# Side-chain swaps in a minibinder against a Rhizobium phage ABA sandwich protein

The target is a phage ABA sandwich domain-containing protein from Rhizobium, possibly a single domain of it. Its site is a strand available for backbone pairing, flanked by a helix on one side and by further strands and loops on the other. All effects on binding reported here, like the structures behind them, are computed predictions rather than laboratory measurements.

Target sequence: MGVHDTIKALLSTKQGSRDLDLEVAAIFGWSTAKVETPDKASGFLVYKTVWIDPKTSQPGFVPHYTTDLQAGYDLSAELSPQGAVAVVIESDASRATFEGEDPIYHPDPAVALCIACLTYASRHA

Starting minibinder, 90 residues: SIHLNIRLEATVEKPDGKPGKVVIYMLQLLPDENGGKLTEEQKKEVEERGKRFIDEFIEFLLKPGEPPEVVERVRKKVSEELEKELKKLN

Predicted starting complex, target first:
Amino acid sequence: MGVHDTIKALLSTKQGSRDLDLEVAAIFGWSTAKVETPDKASGFLVYKTVWIDPKTSQPGFVPHYTTDLQAGYDLSAELSPQGAVAVVIESDASRATFEGEDPIYHPDPAVALCIACLTYASRHA
Amino acid sequence: SIHLNIRLEATVEKPDGKPGKVVIYMLQLLPDENGGKLTEEQKKEVEERGKRFIDEFIEFLLKPGEPPEVVERVRKKVSEELEKELKKLN
């Protein structure tokens, strides 16, 4: 359900977004939790949604996977810790591939790398 | 384990005169056999893997629409970057 739908969403966009970052994060184990916090205006407790980093099991900041190429590289290192990944950045199209995989094409290099990561994970899960 | 994180970057002139960029990110996990430092044998292993990856990977990535002389120019530049990174190994 989630991986194919997220890949389709990434393929259909021209560029990344925060919503897409969260979709990618959910695939790779980030979850949500509600925490109580005082509302500054009223002082009453309200619930805020936070994202839980799967590596620490604590609240964290979901990386900007779909807009920050470095975040995608870091993700690829977790998926293939003894592998390599390459990105070609071009004005008309970019592409990304893991060692031994077919290239993924997309106008935005960060999106291409995210799709490559999702494809790699789905094949090696 | 020793976690090696090697990033190779080369800028390529396209036939239309616009620059392109190839970025290769290589990871390798090696056993810690020398107090957090690589042995000479491990350094050779890293070098050989890097060269093998450049040969196989860059031709695959650059073949669609790239002239052979562009591919060779990128290979040379990326190989030079690999050599620079190898000199940084402890």

The binder's second strand pairs with the target, with backbone hydrogen bonds from Lys21, Val23, Tyr25 and Leu27 to target Ile89, Val87, Val85 and Gly83. Its first helix lays Phe53, Phe57, Phe60 and Leu61 over the adjoining surface. Each trial makes one swap in the working design, the best binder so far.

## Proline 64 to leucine

With leucine replacing proline 64, the design is predicted to bind worse. This binder loop residue has no lasting target contact, and the variant cannot be placed reliably, so contacts do not explain the loss. Proline's rigidity may help shape the loop.

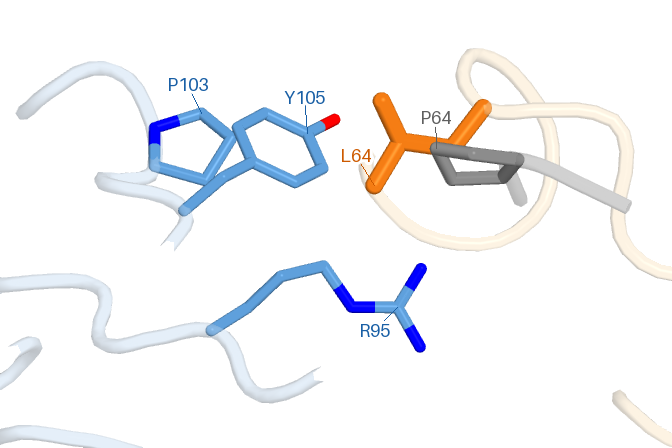
Proline 64 to leucine, with the old side chain gray, the new one orange, and target Arg95, Pro103 and Tyr105 blue. Here and below, any dashes link polar atoms that lie close in one sampled model; some don't hold up in repeat predictions, and the text doesn't count them.

## Isoleucine 24 to lysine

Swapping isoleucine 24 to lysine is predicted to destabilize the complex greatly. The isoleucine, on the pairing strand, rests against target Ala86, whereas the variant has no dependable placement. A charge is probably costly in this nonpolar spot.

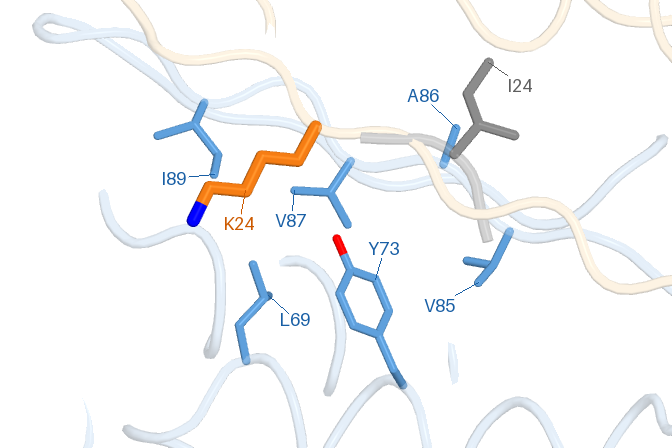
Isoleucine 24 to lysine, overlaid on the earlier design's pose, with target Tyr73, Val85, Ala86 and Val87.

## Valine 22 to lysine

Predicted binding is sharply reduced when valine 22 becomes lysine. The valine only grazes target Val87 and Val88, and the variant's position is uncertain. Valine favors strands, so it may support the pairing more than its light contact suggests.

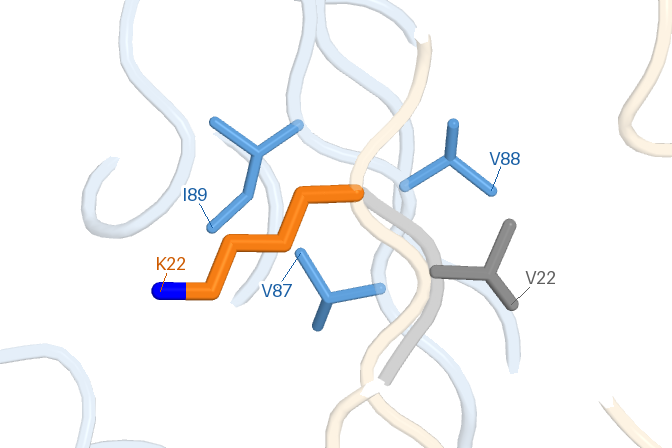
Valine 22 to lysine, beside target Val87, Val88 and Ile89.

## Isoleucine 24 to tyrosine

Changing isoleucine 24 to tyrosine makes the modelled interaction much weaker. No trustworthy arrangement emerges, but a large ring with a polar tip plausibly fits poorly where isoleucine meets target Ala86.

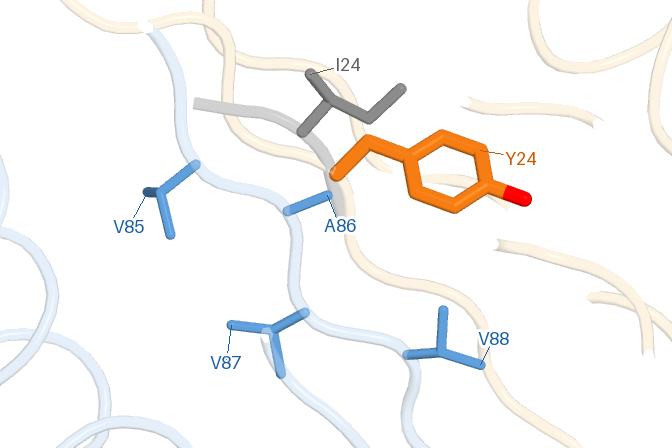
Isoleucine 24 to tyrosine, with target Val85 through Val88.

## Isoleucine 24 to phenylalanine

Phenylalanine in place of isoleucine 24 is predicted to destabilize the complex, and the starting design remains the working design. The ring keeps the contact with target Ala86. Together with the larger losses for lysine and tyrosine, this suggests that the position needs a nonpolar side chain, preferably a compact, branched one.

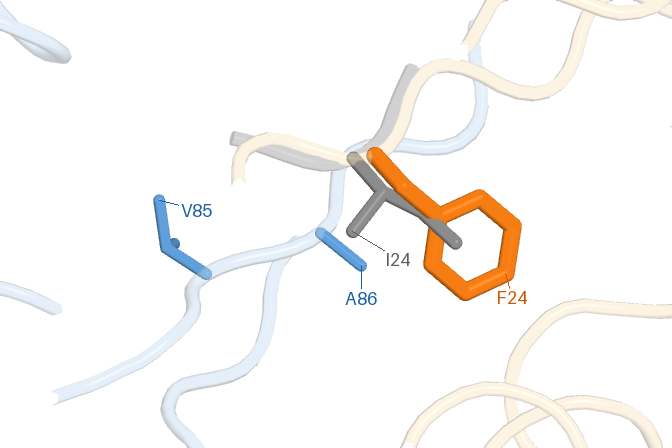
Isoleucine 24 to phenylalanine, next to target Val85 and Ala86.

## Leucine 27 to asparagine

With leucine 27 changed to asparagine, the design is predicted to bind far more tightly. This strand position keeps its contact with target Ala77 and its backbone pairing with Gly83. Asparagine also meets target Pro81 and hydrogen bonds to the backbone of Ser80 and Gly83, while binder Arg7 gains a bond to target Gln70. The amide likely satisfies loop backbone groups that leucine cannot. The swap is carried forward.

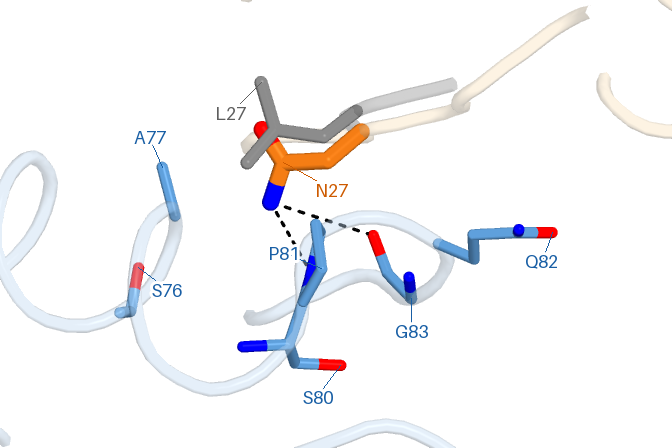
Leucine 27 to asparagine, among target Ala77, Ser80, Pro81 and Gly83.

## Asparagine 27 to lysine

The modelled interaction gets weaker when asparagine 27 becomes lysine. Lysine lies against target Tyr73, Ala77 and Gly83 and still bonds to Gly83, but gives up Ser80 and Pro81. Binder Arg7 loses target Gln70, and binder Leu29 loses target Pro81. The short amide seems to match this loop better and is retained.

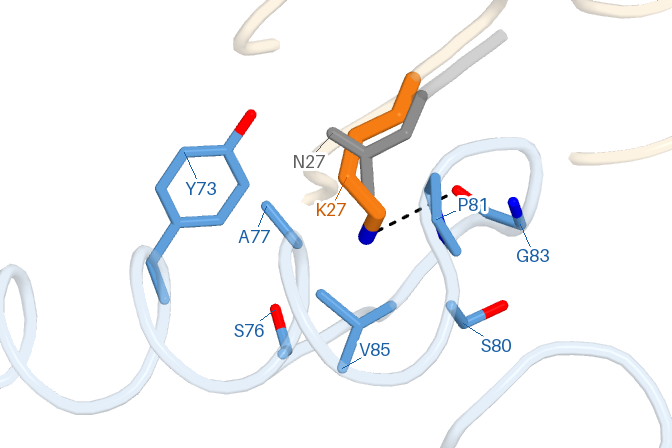
Asparagine 27 to lysine, with target Tyr73, Ala77, Ser80, Pro81 and Gly83.

## Lysine 21 to isoleucine

Swapping lysine 21 to isoleucine leaves predicted binding essentially unchanged. Both residues touch target Ile89 and pair with its backbone. The bond from binder Arg7 to target Gln70 disappears at no evident cost, and lysine stays.

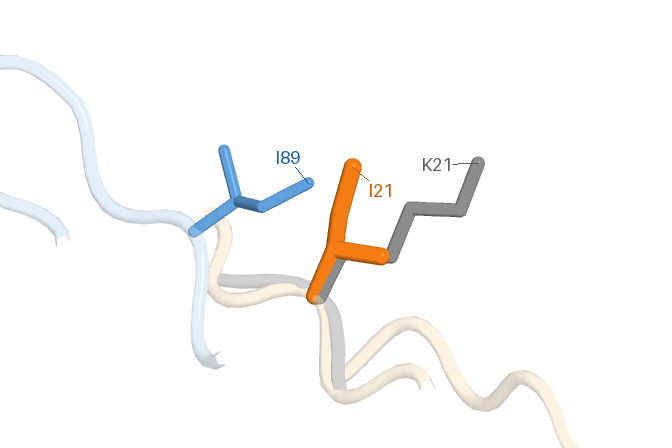
Lysine 21 to isoleucine, opposite target Ile89.

## Glycine 20 to isoleucine

Replacing glycine 20 with isoleucine is predicted to stabilize the complex greatly. Glycine, early in the pairing strand, hardly reaches target Ile89 and Glu90, while isoleucine sits against Val88 and Glu90. Binder Leu61 and Leu62 gain contacts with target Pro103 and Val88, respectively, and binder Glu66 forms a salt bridge with target Arg95, although binder Leu29 leaves target Pro81. Isoleucine probably fills a gap and steadies the strand. It joins the working design.

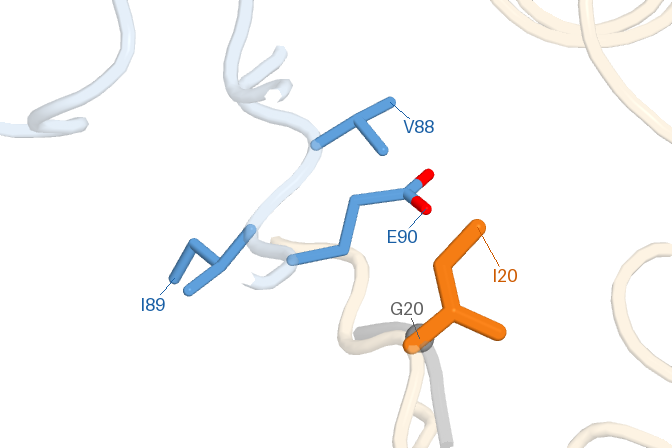
Glycine 20 to isoleucine, alongside target Val88, Ile89 and Glu90.

## Phenylalanine 60 to lysine

Predicted binding is improved by changing phenylalanine 60 to lysine. In the working design this helix residue only brushes target Pro103, whereas lysine hydrogen bonds to the backbone of target Phe98 and Glu101. An amine likely suits the carbonyls of this acidic stretch better than a loosely held ring.

Elsewhere, binder Leu29 gains a backbone bond to target Gln82, and binder Phe53 reaches target Gly83. Target Glu99 loses its salt bridge with binder Arg49, but its charge conflict with binder Glu56 gives way to packing. The swap is kept.

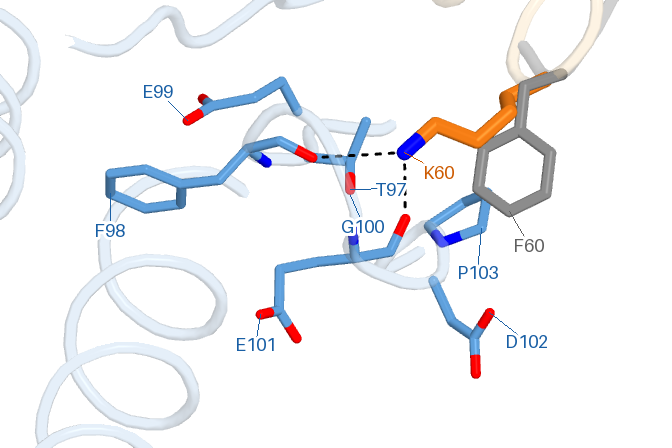
Phenylalanine 60 to lysine, with target Thr97 through Pro103.

## Lysine 21 to glutamate

With lysine 21 turned to glutamate, the design is predicted to bind about as well. Contact and backbone pairing with target Ile89 survive the reversal, so charge appears unimportant here. The swap is not adopted.

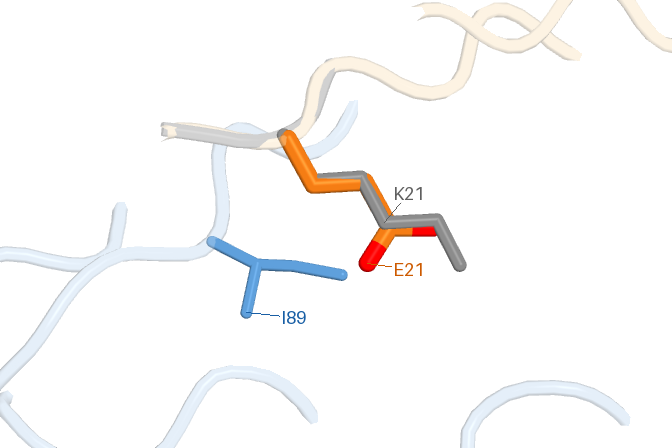
Lysine 21 to glutamate, beside target Ile89.

## Phenylalanine 53 to valine

The modelled interaction holds roughly steady when phenylalanine 53 becomes valine. The smaller helix residue keeps target Ala84 but loses Gly83 and Glu99. Target Glu99 regains both its salt bridge with binder Arg49 and its unfavorable closeness to binder Glu56. These shifts may offset one another, and phenylalanine stays.

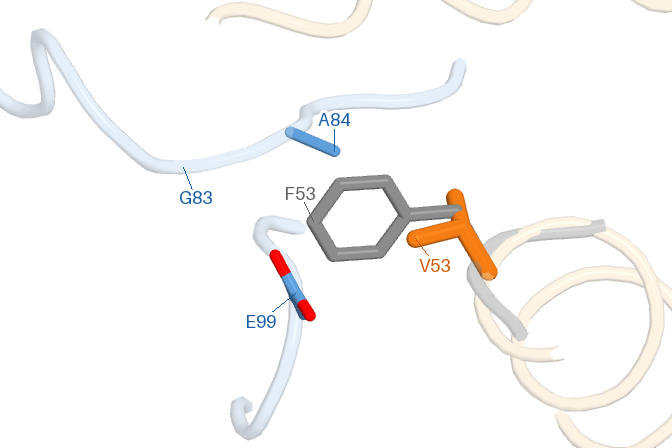
Phenylalanine 53 to valine, near target Gly83, Ala84 and Glu99.

## Glutamine 28 to tyrosine

Changing glutamine 28 to tyrosine makes little difference to predicted binding. On the pairing strand, glutamine skims target Pro81 and Gln82, and tyrosine skims only Pro81. Binder Asn27 regains a bond to target Ser80 that the working design now lacks, while binder Tyr25 loses its packing against target Val85 and binder Leu29 its bond to target Gln82. Glutamine is retained.

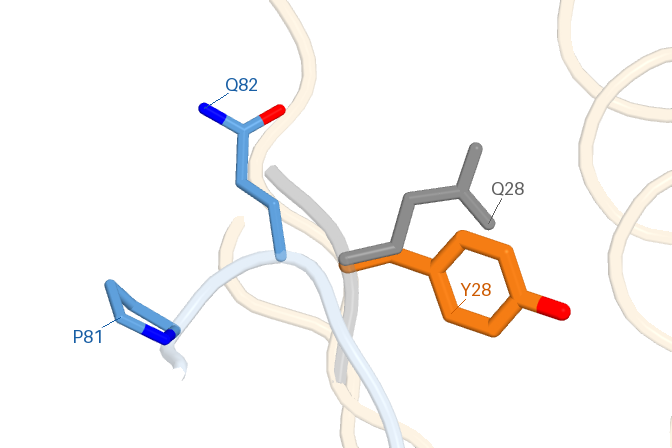
Glutamine 28 to tyrosine, with target Pro81 and Gln82.

## Proline 19 to tyrosine

Tyrosine in place of proline 19 is predicted to leave the complex about as stable. Either residue lies at the fringe of the interface, scarcely meeting target Ile89 and Glu90, so the ring appears to add nothing. Proline stays.

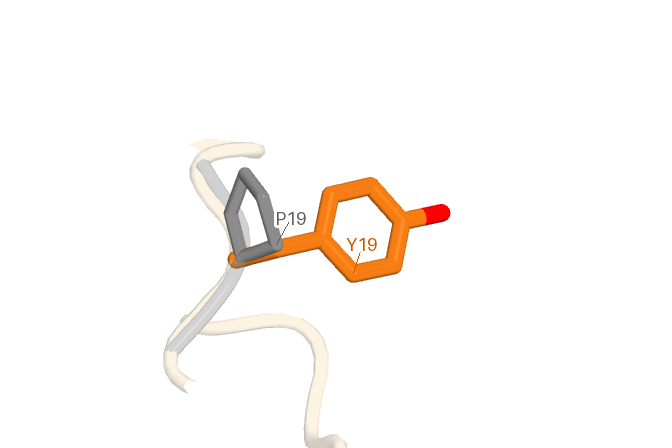
Proline 19 to tyrosine, with no target residue near enough to draw.

## Glutamate 56 to glutamine

Predicted binding is much the same after swapping glutamate 56 to glutamine. This helix position still leans on target Glu99 but loses its bond to the Gly100 backbone, and binder Lys60 loses its bond to target Phe98. Neither bond seems decisive, and the working design stands.

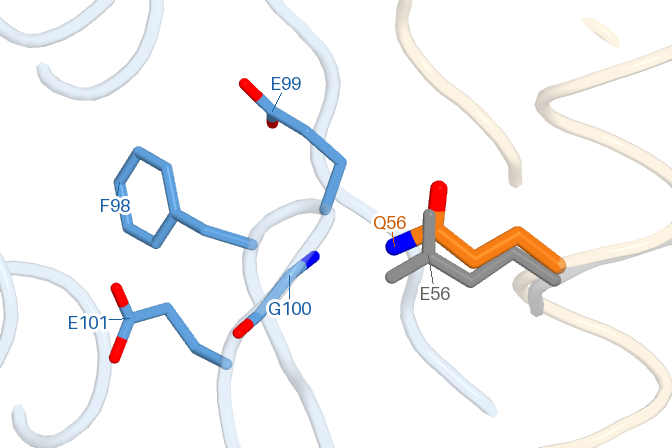
Glutamate 56 to glutamine, by target Phe98 through Glu101.

## Glutamate 66 to tyrosine

When glutamate 66 becomes tyrosine, the modelled interaction is about as strong. In this binder loop, glutamate forms a salt bridge with target Arg95 but sits near the like charge of Glu90. Tyrosine touches and hydrogen bonds to both, while binder Ile20 loses target Val88. The trade appears even and is not carried forward.

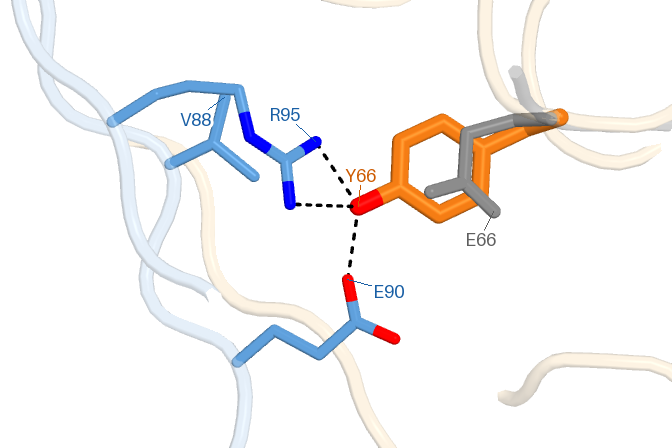
Glutamate 66 to tyrosine, with target Val88, Glu90 and Arg95.

## Lysine 21 to alanine

Swapping lysine 21 to alanine has no clear effect on predicted binding. Even a methyl group keeps the contact with target Ile89, and the backbone bond persists. Lysine remains, though its length seems dispensable.

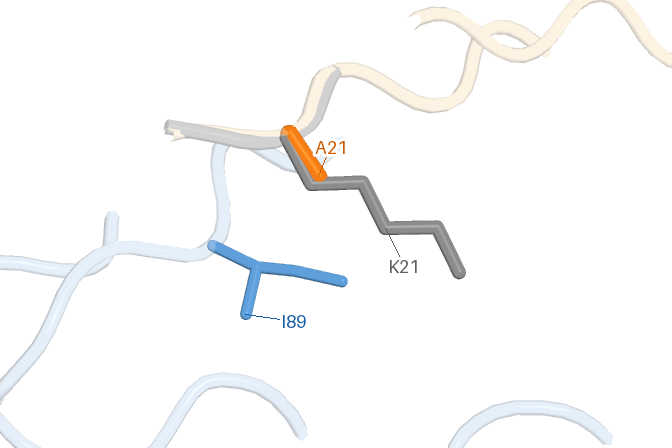
Lysine 21 to alanine, next to target Ile89.

## Lysine 21 to valine

With valine replacing lysine 21, the design is predicted to bind similarly. Contact and pairing with target Ile89 again hold. Binder Arg7 loses target Gln70 and Tyr73, and binder Tyr25 loses its packing against target Val85, without apparent penalty. The swap is set aside.

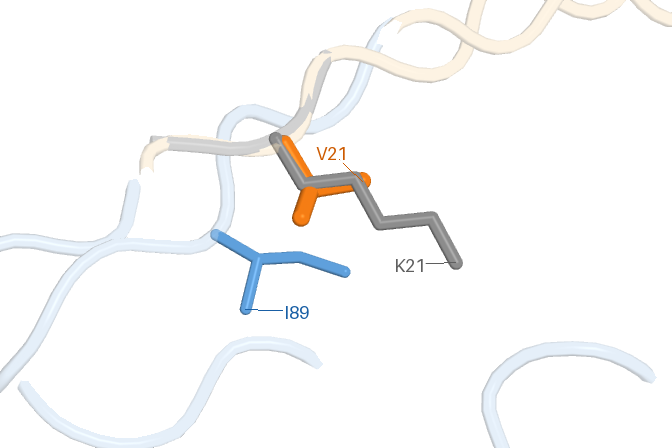
Lysine 21 to valine, across from target Ile89.

## Phenylalanine 53 to methionine

Predicted binding is effectively unchanged when phenylalanine 53 becomes methionine. The flexible chain covers target Ala84 and Glu99 but not Gly83. Binder Arg49 recovers its salt bridge with target Glu99, and binder Leu29 loses its bond to target Gln82. Phenylalanine stays, although a ring appears unnecessary here.

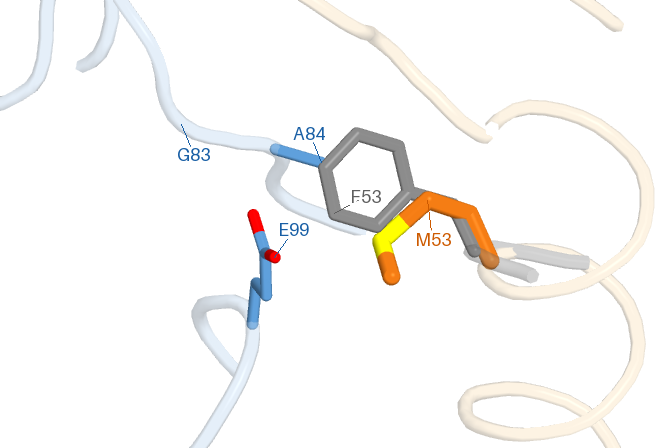
Phenylalanine 53 to methionine, with target Gly83, Ala84 and Glu99.

## The design with Ile20, Asn27 and Lys60

The best design combines leucine 27 to asparagine, glycine 20 to isoleucine and phenylalanine 60 to lysine. Its interface is modelled with confidence, and it is predicted to bind far better than the start.

Final sequence: SIHLNIRLEATVEKPDGKPIKVVIYMNQLLPDENGGKLTEEQKKEVEERGKRFIDEFIEKLLKPGEPPEVVERVRKKVSEELEKELKKLN

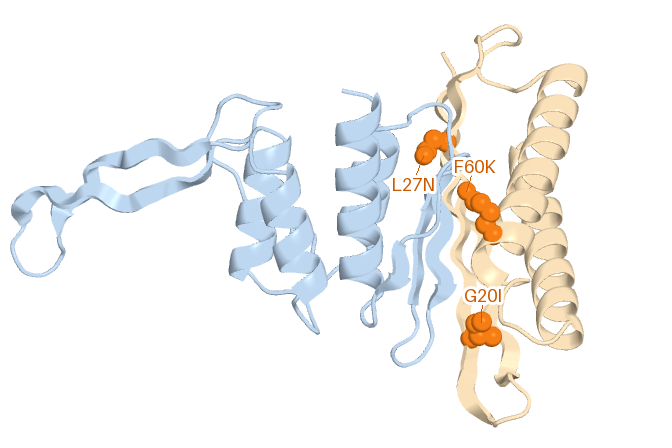
The whole final complex, with the target pale blue, the binder pale orange and the side chains that differ from the start as orange spheres.

## What this target wants from a binder

The predictions favor a strand that pairs with target Gly83 through Ile89 using the backbone of binder positions 21, 23, 25 and 27. Nonpolar side chains flank this pairing: binder Val23 and Tyr25 meet target Tyr73, while binder Phe57 and Leu61 cover the surface around target Ala86 and Thr97. These roles rest on modelled contacts alone, since no trial varies those residues.

Among the binder residues tried, the predictions favor isoleucine at 20, against target Val88, and branched nonpolar residues at 22 and 24. Near the target's loops they favor side chains that hydrogen bond to backbone, namely asparagine at binder position 27 and lysine at 60. Binder position 21 accepts varied chemistry, 53 accepts other nonpolar residues, and 19, 28, 56 and 66 each tolerate the swap tried.

In the binder, the predictions argue against lysine at 22 or 24, aromatic rings at 24, glycine at 20, leucine or lysine at 27, phenylalanine at 60, and leucine in place of Pro64.